User: The target is the BLUF domain-containing protein from Aurantimonadaceae.
Target sequence: MLIRLTYASQIAADRDRSDIEAIVEQSRPANQRRGITGVLAFHDGRIMQILEGPEREVLALYERIRMDDRHHGVVELQRETIDVVQFERWGMTSRPLADVLLMVDGY
Starting nanobody, numbered sequentially along the chain: QVQLVESGGGLVQSGDSLRLSCTASGRTFGLVVMGWYRQAPGKRRELVADITRRGNTKYADSVKGRFTISRDNTKDTVYLQMNSLKPEDTAVYYCNAFILRDFEHYWGKGTQVTVSS

Here is the predicted structure of the unmutated complex.
């Protein structure tokens, strides 16, 4: 069963965009192996991320993300069952945070 | 500005039940997530449970099977039914709401729950 999970958080005070970029790149091989795709948007310390993939793998990843001390205030905004993923790859977007928000606010 | 008002805390014995409620008022447009956190003396504030507008729930492992979160979107109210209480559940319980438009968490003043053995 495939799911899409969206969360928001705030970067830790002693971290910046380059730390987030490194995490995304470091996690790419494992996420690809697990069938996890999605996008992370970052602006002004604010993080929004969409995770898609097999339910077990996405939920396991989300639990690790919640425990990561490089950010705080993690909140799950949306979780839904999907038939097909919307994102073919894993990565950060250069698009504004607002574009990711539009995918949530429609509900 | 959003205000959160909790109720339902108190002193109970081990094995008892309590129900907490929290009502949000003010500018509640964009109220995507409501939930409960708790903080015991000498410990960090921890998530107990939260619930999205659509009803998706998440629970701390220590409360699964004993606590149930629910939400009435018509009243902007969240509830926490706490069954089979243990002394380890003793803490101040804080209502939390995340307003997406503000990208901000709002907090209640907290309500004390004390479970005696």
């Amino acid at each position: 069963m495939l799911i899409r999970l969206t969360y928001a958080s705030q970067i830790a005070a002693d971290r910046d965009r380059s730390d987030i970029e490194a995490i995304v790149e470091q996690s790419r091989p494992a996420n690809q192996r697990r069938g996890i795709t999605g996008v992370l948007a970052f602006h002004d310390g604010r993080i929004m991320q969409i995770l898609e993939g097999p339910e077990r793998e996405v939920l396991a990843l989300y639990e690790r993300i919640r425990m990561d001390d490089r950010h705080h205030g993690v909140v799950e905004l949306q979780r839904e069952t999907i038939d097909v993923v919307q994102f073919e790859r894993w990565g950060m977007t250069s698009r504004p945070l607002a574009d990711v928000l539009l995918m949530v606010d429609g509900y | 500005q959003v205000q959160l008002v909790e109720s339902g805390g108190g002193l109970v014995q081990s094995g008892d039940s309590l129900r907490l409620s929290c009502t949000a008022s003010g500018r509640t447009f964009g109220l995507v997530v409501m939930g409960w956190y708790r903080q015991a003396p000498g410990k960090r504030r921890e998530l107990v449970a939260d619930i999205t507008r659509r009803g998706n729930t998440k629970y701390a492992d220590s409360v699964k099977g004993r606590f149930t979160i629910s939400r009435d979107n018509t009243k902007d109210t969240v509830y926490l039914q706490m069954n089979s209480l243990k002394p380890e559940d003793t803490a101040v319980y804080y209502c939390n709401a995340f307003i997406l438009r503000d990208f901000e968490h709002y907090w209640g003043k907290g309500t004390q729950v004390t479970v005696s053995s």
The structures and outcomes discussed here are all computed predictions; none comes from an assay.
Would ordering Thr52Asn give me a better binder than I have now?

Reply: Thr52 sits in CDR2 and only grazes the target's Glu76 and Leu77. Yes, a better binder is predicted, and Asn52 enters the reference. Its side chain hydrogen-bonds to the backbone of Glu76 and rests against Leu77. The likely gain is an amide that can bond to the strand's backbone while still touching Leu77.

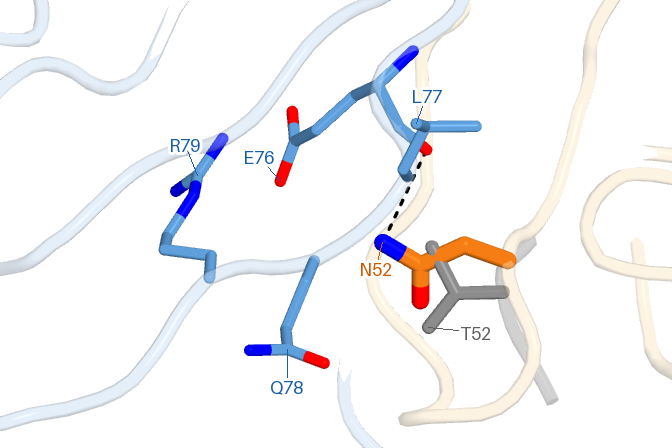
Thr52Asn in close-up, with the old side chain gray, the new one orange and target residues Glu76, Leu77, Gln78 and Arg79 blue. In every panel, a dashed line is a polar contact in that particular model; some don't hold up in repeat predictions, and the text doesn't count them.

User: If we make Lys58Arg, do we lose affinity?

Reply: Lys58, also in CDR2, forms a salt bridge with the target's Glu63 and lies along Arg66, whose like charge is unfavorable. No, affinity is predicted to stay about the same, so the reference keeps Lys58. Arg58 gives up the salt bridge, stays near Arg66 and hydrogen-bonds to the backbone of Val74. Gains and losses probably offset each other, since the positive charge remains.

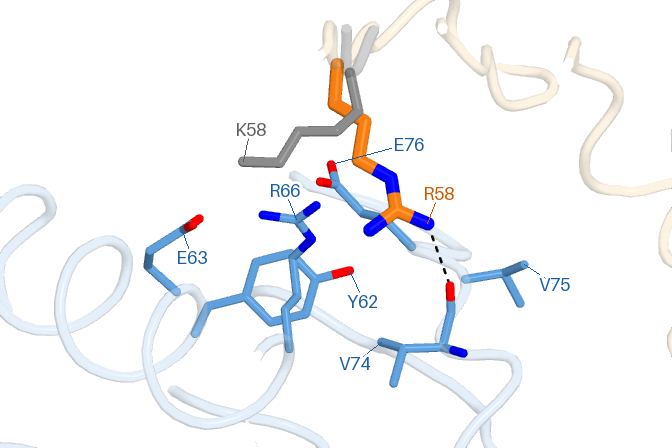
Lys58Arg in close-up, with target residues Glu63, Arg66 and Val74 among those drawn.

User: If we introduced Arg54Ser and His105Phe together, should we expect the binder to improve?

Reply: In the reference, Arg54 of CDR2 makes salt bridges with the target's Glu80 and Asp105, while His105 of CDR3 lightly touches Gly73 and Val75. No, expect a steep decline; both edits are dropped. The complex is no longer placed dependably, so the new contacts can't be read. Serine is too short and uncharged to replace arginine's salt bridges, which may contribute, but the pair can't be separated.

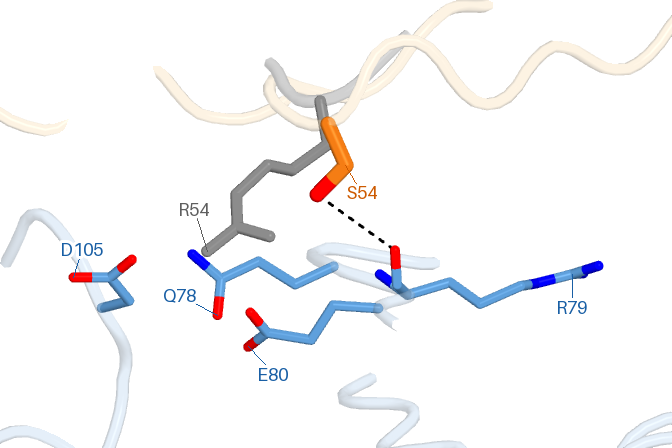
Arg54Ser in close-up, with target residues Gln78, Arg79, Glu80 and Asp105.

User: Would ordering Phe98Tyr give me a better binder than I have now?

Reply: Phe98, in CDR3, lies against the target's Ala8, Val75 and Leu77, all nonpolar. No, a far worse binder is predicted, and Phe98 stays. No reliable pose comes back for the variant. Tyrosine differs from phenylalanine only by a hydroxyl, so the likely problem is a polar group brought to a greasy patch.

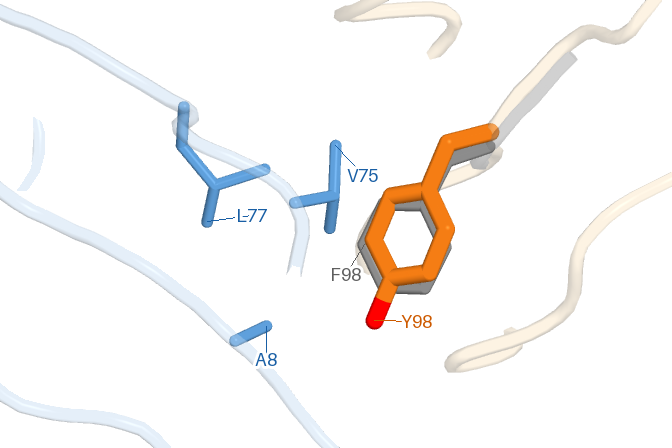
Phe98Tyr in close-up, with target residues Ala8, Val75 and Leu77.

User: If we make Asn52Ala, do we lose affinity?

Reply: This tests the asparagine already carried forward, with its hydrogen bond to Glu76's backbone and its contact with Leu77. Yes, affinity is predicted to fall, so Asn52 stays. Ala52 only brushes Glu76 and Leu77. Arg54 picks up a hydrogen bond to Asp105's backbone and Asn56 one to Glu76, apparently without making up for the missing amide.

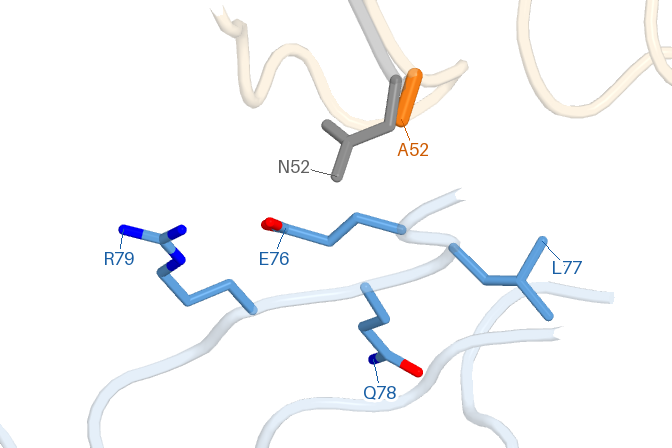
Asn52Ala in close-up, with target residues Glu76, Leu77, Gln78 and Arg79.

User: If we introduced Arg53Lys and Asp102Gly together, should we expect the binder to improve?

Reply: Arg53, in CDR2, hydrogen-bonds to the backbone of the target's Gly106; Asp102, in CDR3, just reaches Arg46. No, expect a decline, and neither edit is kept. Lys53 loses its hydrogen bond, while Gly102 forms one from its own backbone to Arg46. Asn52 and Asn56 also gain hydrogen bonds to the backbones of Leu77 and Arg79, and Phe103 trades Ser9 for Ile47. Losing the Arg53 bond could matter, but the step doesn't show which edit does the harm.

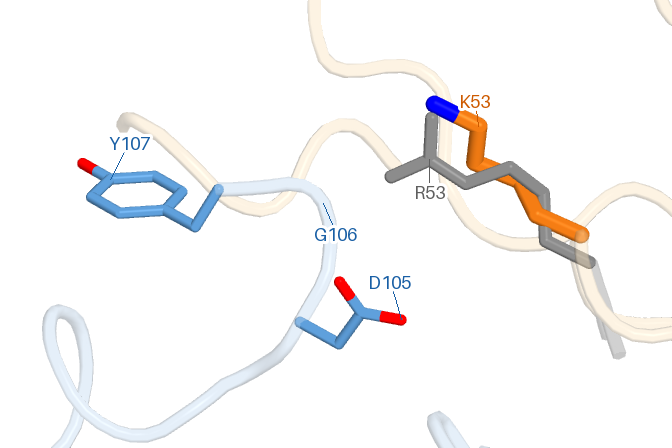
Arg53Lys in close-up, with target residues Asp105, Gly106 and Tyr107.

User: Would ordering Asn52Tyr give me a better binder than I have now?

Reply: Asn52 still holds Glu76's backbone and touches Leu77. No, a far worse binder is predicted; asparagine remains. The model can't settle on a pose for the complex. Tyrosine is much larger than asparagine, and the space here may not admit it.

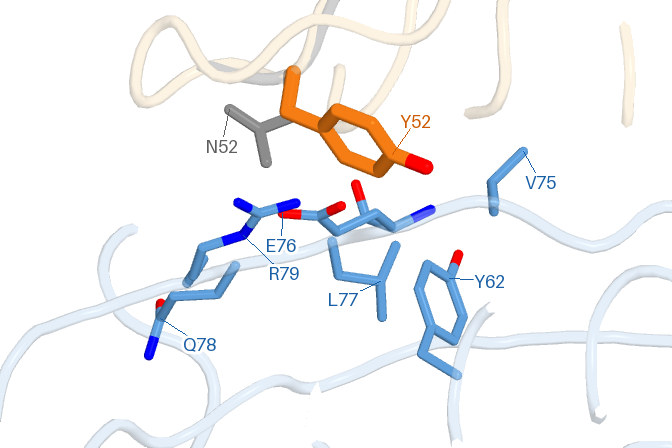
Asn52Tyr laid onto the earlier design's pose, with target residues including Glu76, Leu77 and Gln78.

User: If we make Phe103Leu, do we lose affinity?

Reply: Phe103, in CDR3, nestles against the target's Ala8, Ser9, Arg46 and Met48. Yes, affinity is predicted to fall severely, so Phe103 stays. The variant has no trustworthy pose. Leucine is also nonpolar, which suggests that grease alone isn't enough and that the broad aromatic ring matters.

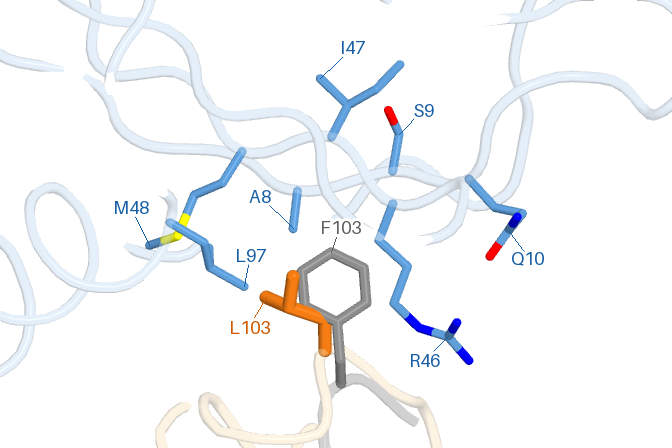
Phe103Leu in close-up, with target residues including Ala8, Ser9, Arg46 and Met48.

User: If we introduced Asn52Asp, should we expect the binder to improve?

Reply: The asparagine being replaced bonds to Glu76's backbone and touches Leu77. No, expect a marked decline; the reference is unchanged. Asp52 merely skims Leu77. Lys58 swaps its salt bridge from Glu63 to Glu76, moving clear of Arg66, and His105 settles on Val75, but Val32 loses Leu77. A negative side chain beside the target's Glu76 is probably repelled.

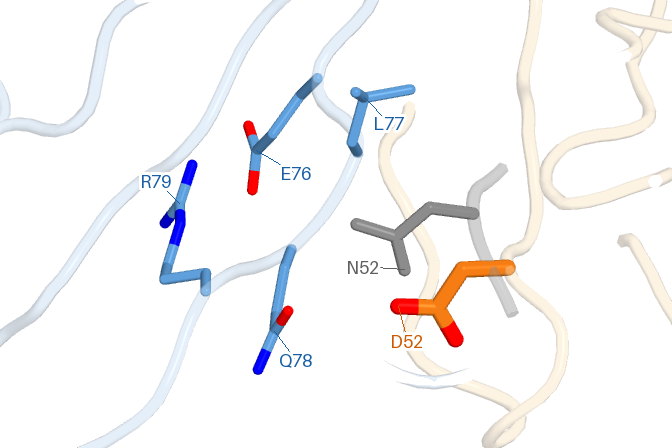
Asn52Asp in close-up, with target residues Glu76, Leu77, Gln78 and Arg79.

User: Then the opposite charge. Would ordering Asn52Lys give me a better binder than I have now?

Reply: It would replace the same hydrogen bond to Glu76's backbone and the same contact with Leu77. No, a worse binder is predicted, and Asn52 stays. Lys52 does form a salt bridge with Glu76 and lies along Leu77. However, Val32 loses Leu77, and Lys58 loses both Glu63 and its packing against Arg66 while coming near the like-charged Arg79. The new salt bridge probably doesn't repay those losses.

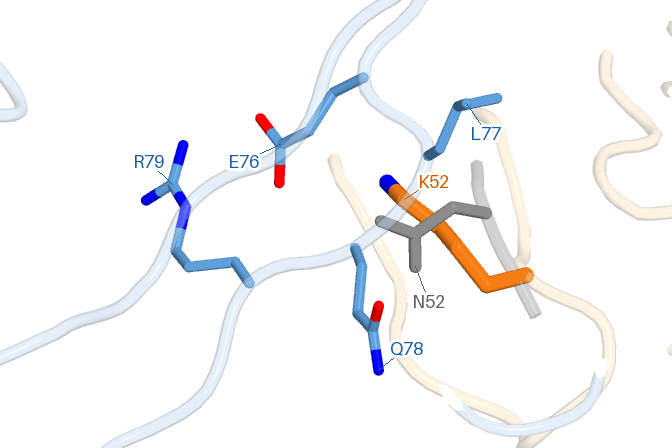
Asn52Lys in close-up, with target residues Glu76, Leu77, Gln78 and Arg79.

User: If we make Leu100Gly, do we lose affinity?

Reply: Leu100, in CDR3, touches the target's Met48, Leu77, Leu101, Val104 and Tyr107. Yes, affinity is predicted to drop sharply, so the leucine is retained. No pose can be relied on for the variant. Glycine has no side chain to fill this largely nonpolar site, which likely explains the loss.

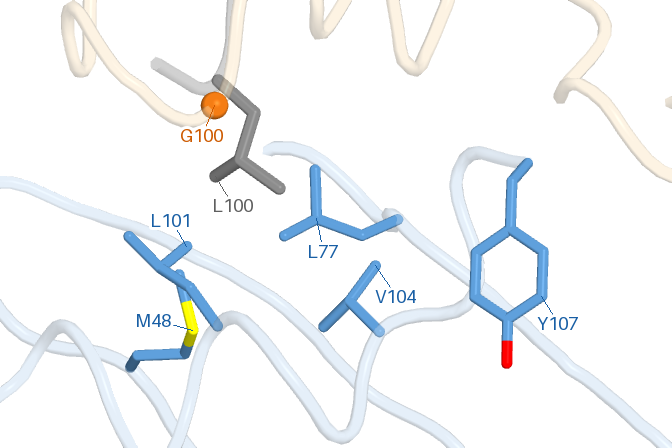
Leu100Gly in close-up, with target residues Met48, Leu77, Leu101, Val104 and Tyr107.

User: If we introduced Asn52His, should we expect the binder to improve?

Reply: Asn52 has the same two contacts as before, Glu76's backbone and Leu77. No, expect a much poorer binder; Asn52 stays. The prediction leaves the complex without a clear placement. Histidine can hydrogen-bond too, so its bulkier ring may be what doesn't fit.

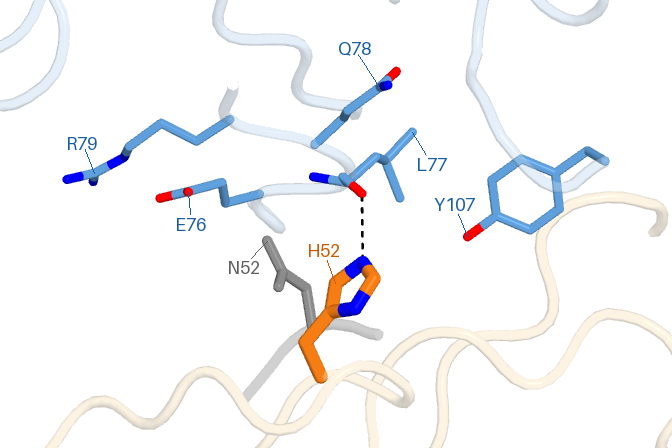
Asn52His in close-up, with target residues including Glu76, Leu77 and Tyr107.

User: Would ordering Arg54Gln give me a better binder than I have now?

Reply: Arg54 makes salt bridges with the target's Glu80 and Asp105. Yes, a better binder is predicted, and Gln54 joins Asn52 in the reference. Gln54 rests on the target's Gln78 and hydrogen-bonds to the backbone of Arg79. An uncharged amide seems to suit this stretch of strand, even at the cost of two salt bridges.

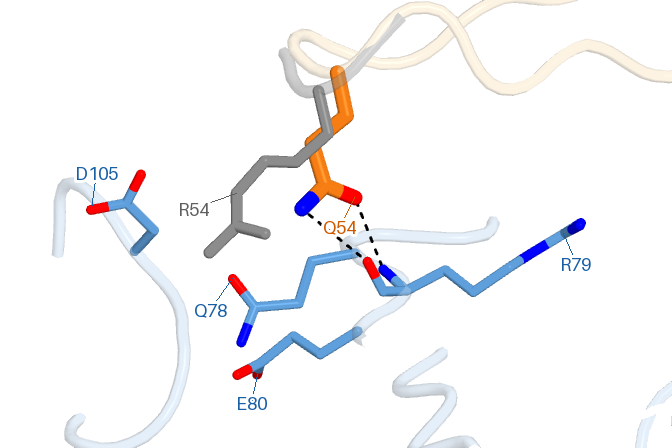
Arg54Gln in close-up, with target residues Gln78, Arg79, Glu80 and Asp105.

User: With Gln54 in place, if we make Asn52Tyr, do we lose affinity?

Reply: Asn52 still hydrogen-bonds to Glu76's backbone in the new reference. Yes, affinity is again predicted to fall drastically, and asparagine stays. As before, the complex has no dependable pose. Changing the neighbor at 54 doesn't rescue tyrosine, which fits the idea that it is too large here.

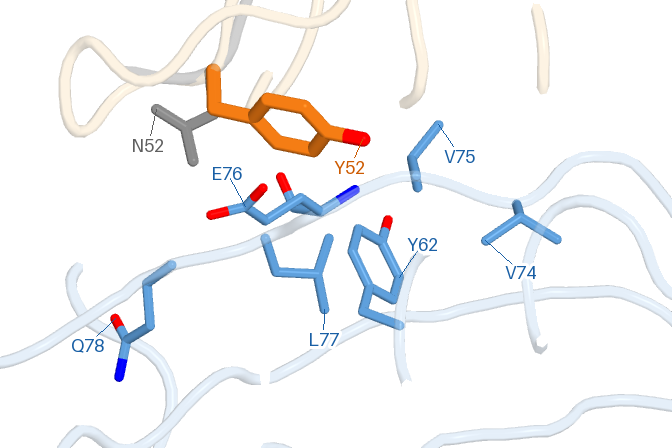
Asn52Tyr laid onto the earlier design's pose, now beside Gln54, with target residues including Val75, Glu76 and Leu77.

User: If we introduced Asp50Tyr, should we expect the binder to improve?

Reply: Asp50, in CDR2, makes only slight contact with the target's Val75. No, expect a severe decline, so Asp50 is kept. Tyr50 itself looks well engaged, lying on Val75 and hydrogen-bonding to Glu76's backbone. But Phe103 loses Ser9 and His105 loses its hydrogen bond to Gly73's backbone. The bulky ring may disturb CDR3, though these contacts don't fully explain so large a drop.

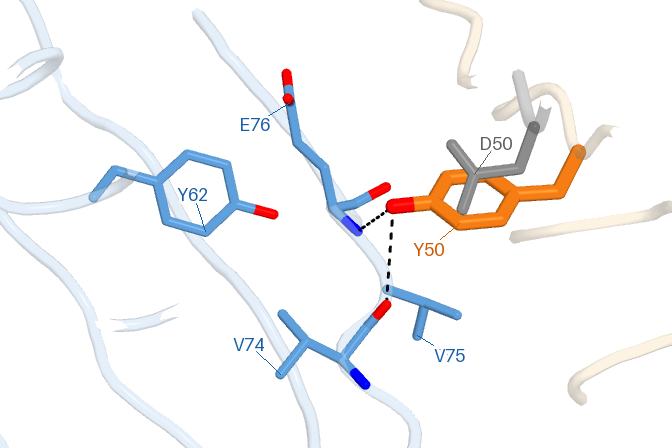
Asp50Tyr in close-up, with target residues Tyr62, Val74, Val75 and Glu76.

User: Would ordering Val32Lys and Lys58Leu together give me a better binder than I have now?

Reply: Val32, in CDR1, sits against the target's Leu77; Lys58 has its salt bridge with Glu63 and its uneasy place on Arg66. Yes, a better binder is predicted, and both edits are carried forward. Lys32 keeps Leu77 and adds a hydrogen bond to Asp105's backbone. Leu58 still covers Arg66, without the like charge but also without the salt bridge. Either change could help; the step doesn't tell them apart.

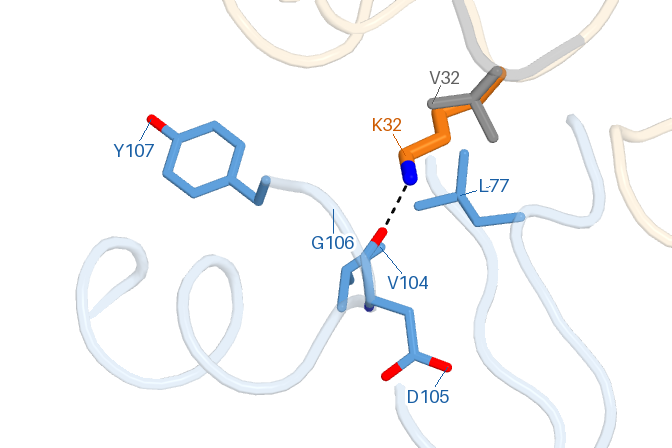
Val32Lys in close-up, with target residues including Leu77, Asp105 and Tyr107.

User: If we make Phe103Glu, do we lose affinity?

Reply: Phe103 now lies against the target's Ala8, Gln10, Arg46 and Met48. Yes, affinity is predicted to collapse, and Phe103 stays. Glu103 gains a salt bridge and a backbone hydrogen bond with Arg46 and touches Leu97, but leaves Ala8 and Met48. Elsewhere, Asn56 loses Glu76 and Leu100 loses Met48. A charged group probably can't stand in for the aromatic ring in this partly greasy site.

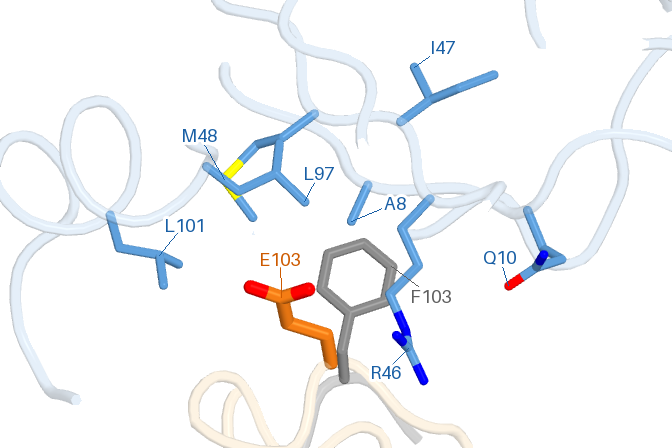
Phe103Glu in close-up, with target residues including Ala8, Arg46, Met48 and Leu97.

User: Which design is best overall, and how does it compare with the start?

Reply: The best is the last reference, carrying Val32Lys, Thr52Asn, Arg54Gln and Lys58Leu. It is predicted to be a far better binder than the start, with a confidently modelled interface. Whether it really binds is unknown.
Final design: QVQLVESGGGLVQSGDSLRLSCTASGRTFGLKVMGWYRQAPGKRRELVADINRQGNTLYADSVKGRFTISRDNTKDTVYLQMNSLKPEDTAVYYCNAFILRDFEHYWGKGTQVTVSS

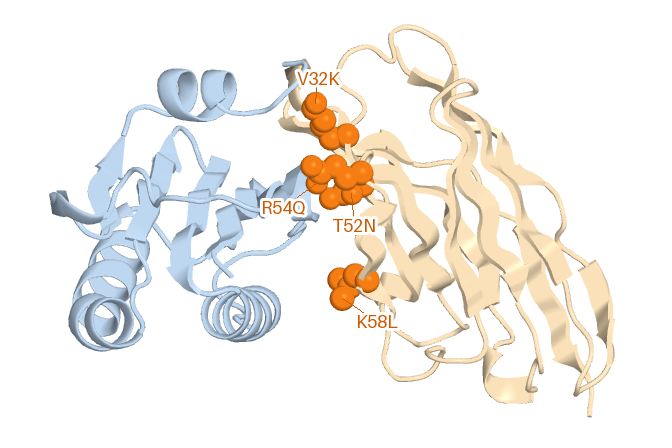
The whole final complex, with the target pale blue, the binder pale orange and the side chains that differ from the start shown as orange spheres.

User: So what does this target want from a binder?

Reply: The predictions favor a nonpolar CDR3 core. Position 98 wants phenylalanine, against Ala8, Val75 and Leu77; even tyrosine's added hydroxyl is disfavored. Position 103 wants phenylalanine's ring near Ala8, Arg46 and Met48, since neither leucine nor glutamate replaces it. Position 100 needs a real side chain, and leucine serves well among Met48, Leu77, Leu101, Val104 and Tyr107.

In CDR2, they favor small or medium neutral amides that bond to the target's strand backbone: asparagine at 52, reaching Glu76, and glutamine at 54, reaching Arg79. At 52, avoid alanine, either charge, and the rings of histidine and tyrosine. At 50, keep aspartate rather than tyrosine.

Lysine at 32 and leucine at 58 are favored as a pair, their separate shares unknown; arginine at 58 offers nothing over lysine. Arg53 with Asp102 is best left alone, though which of them matters is unresolved. The same doubt covers His105, changed only alongside Arg54Ser. The broader lesson is that a new salt bridge or hydrogen bond is a poor trade if it costs the nonpolar core or upsets neighboring contacts.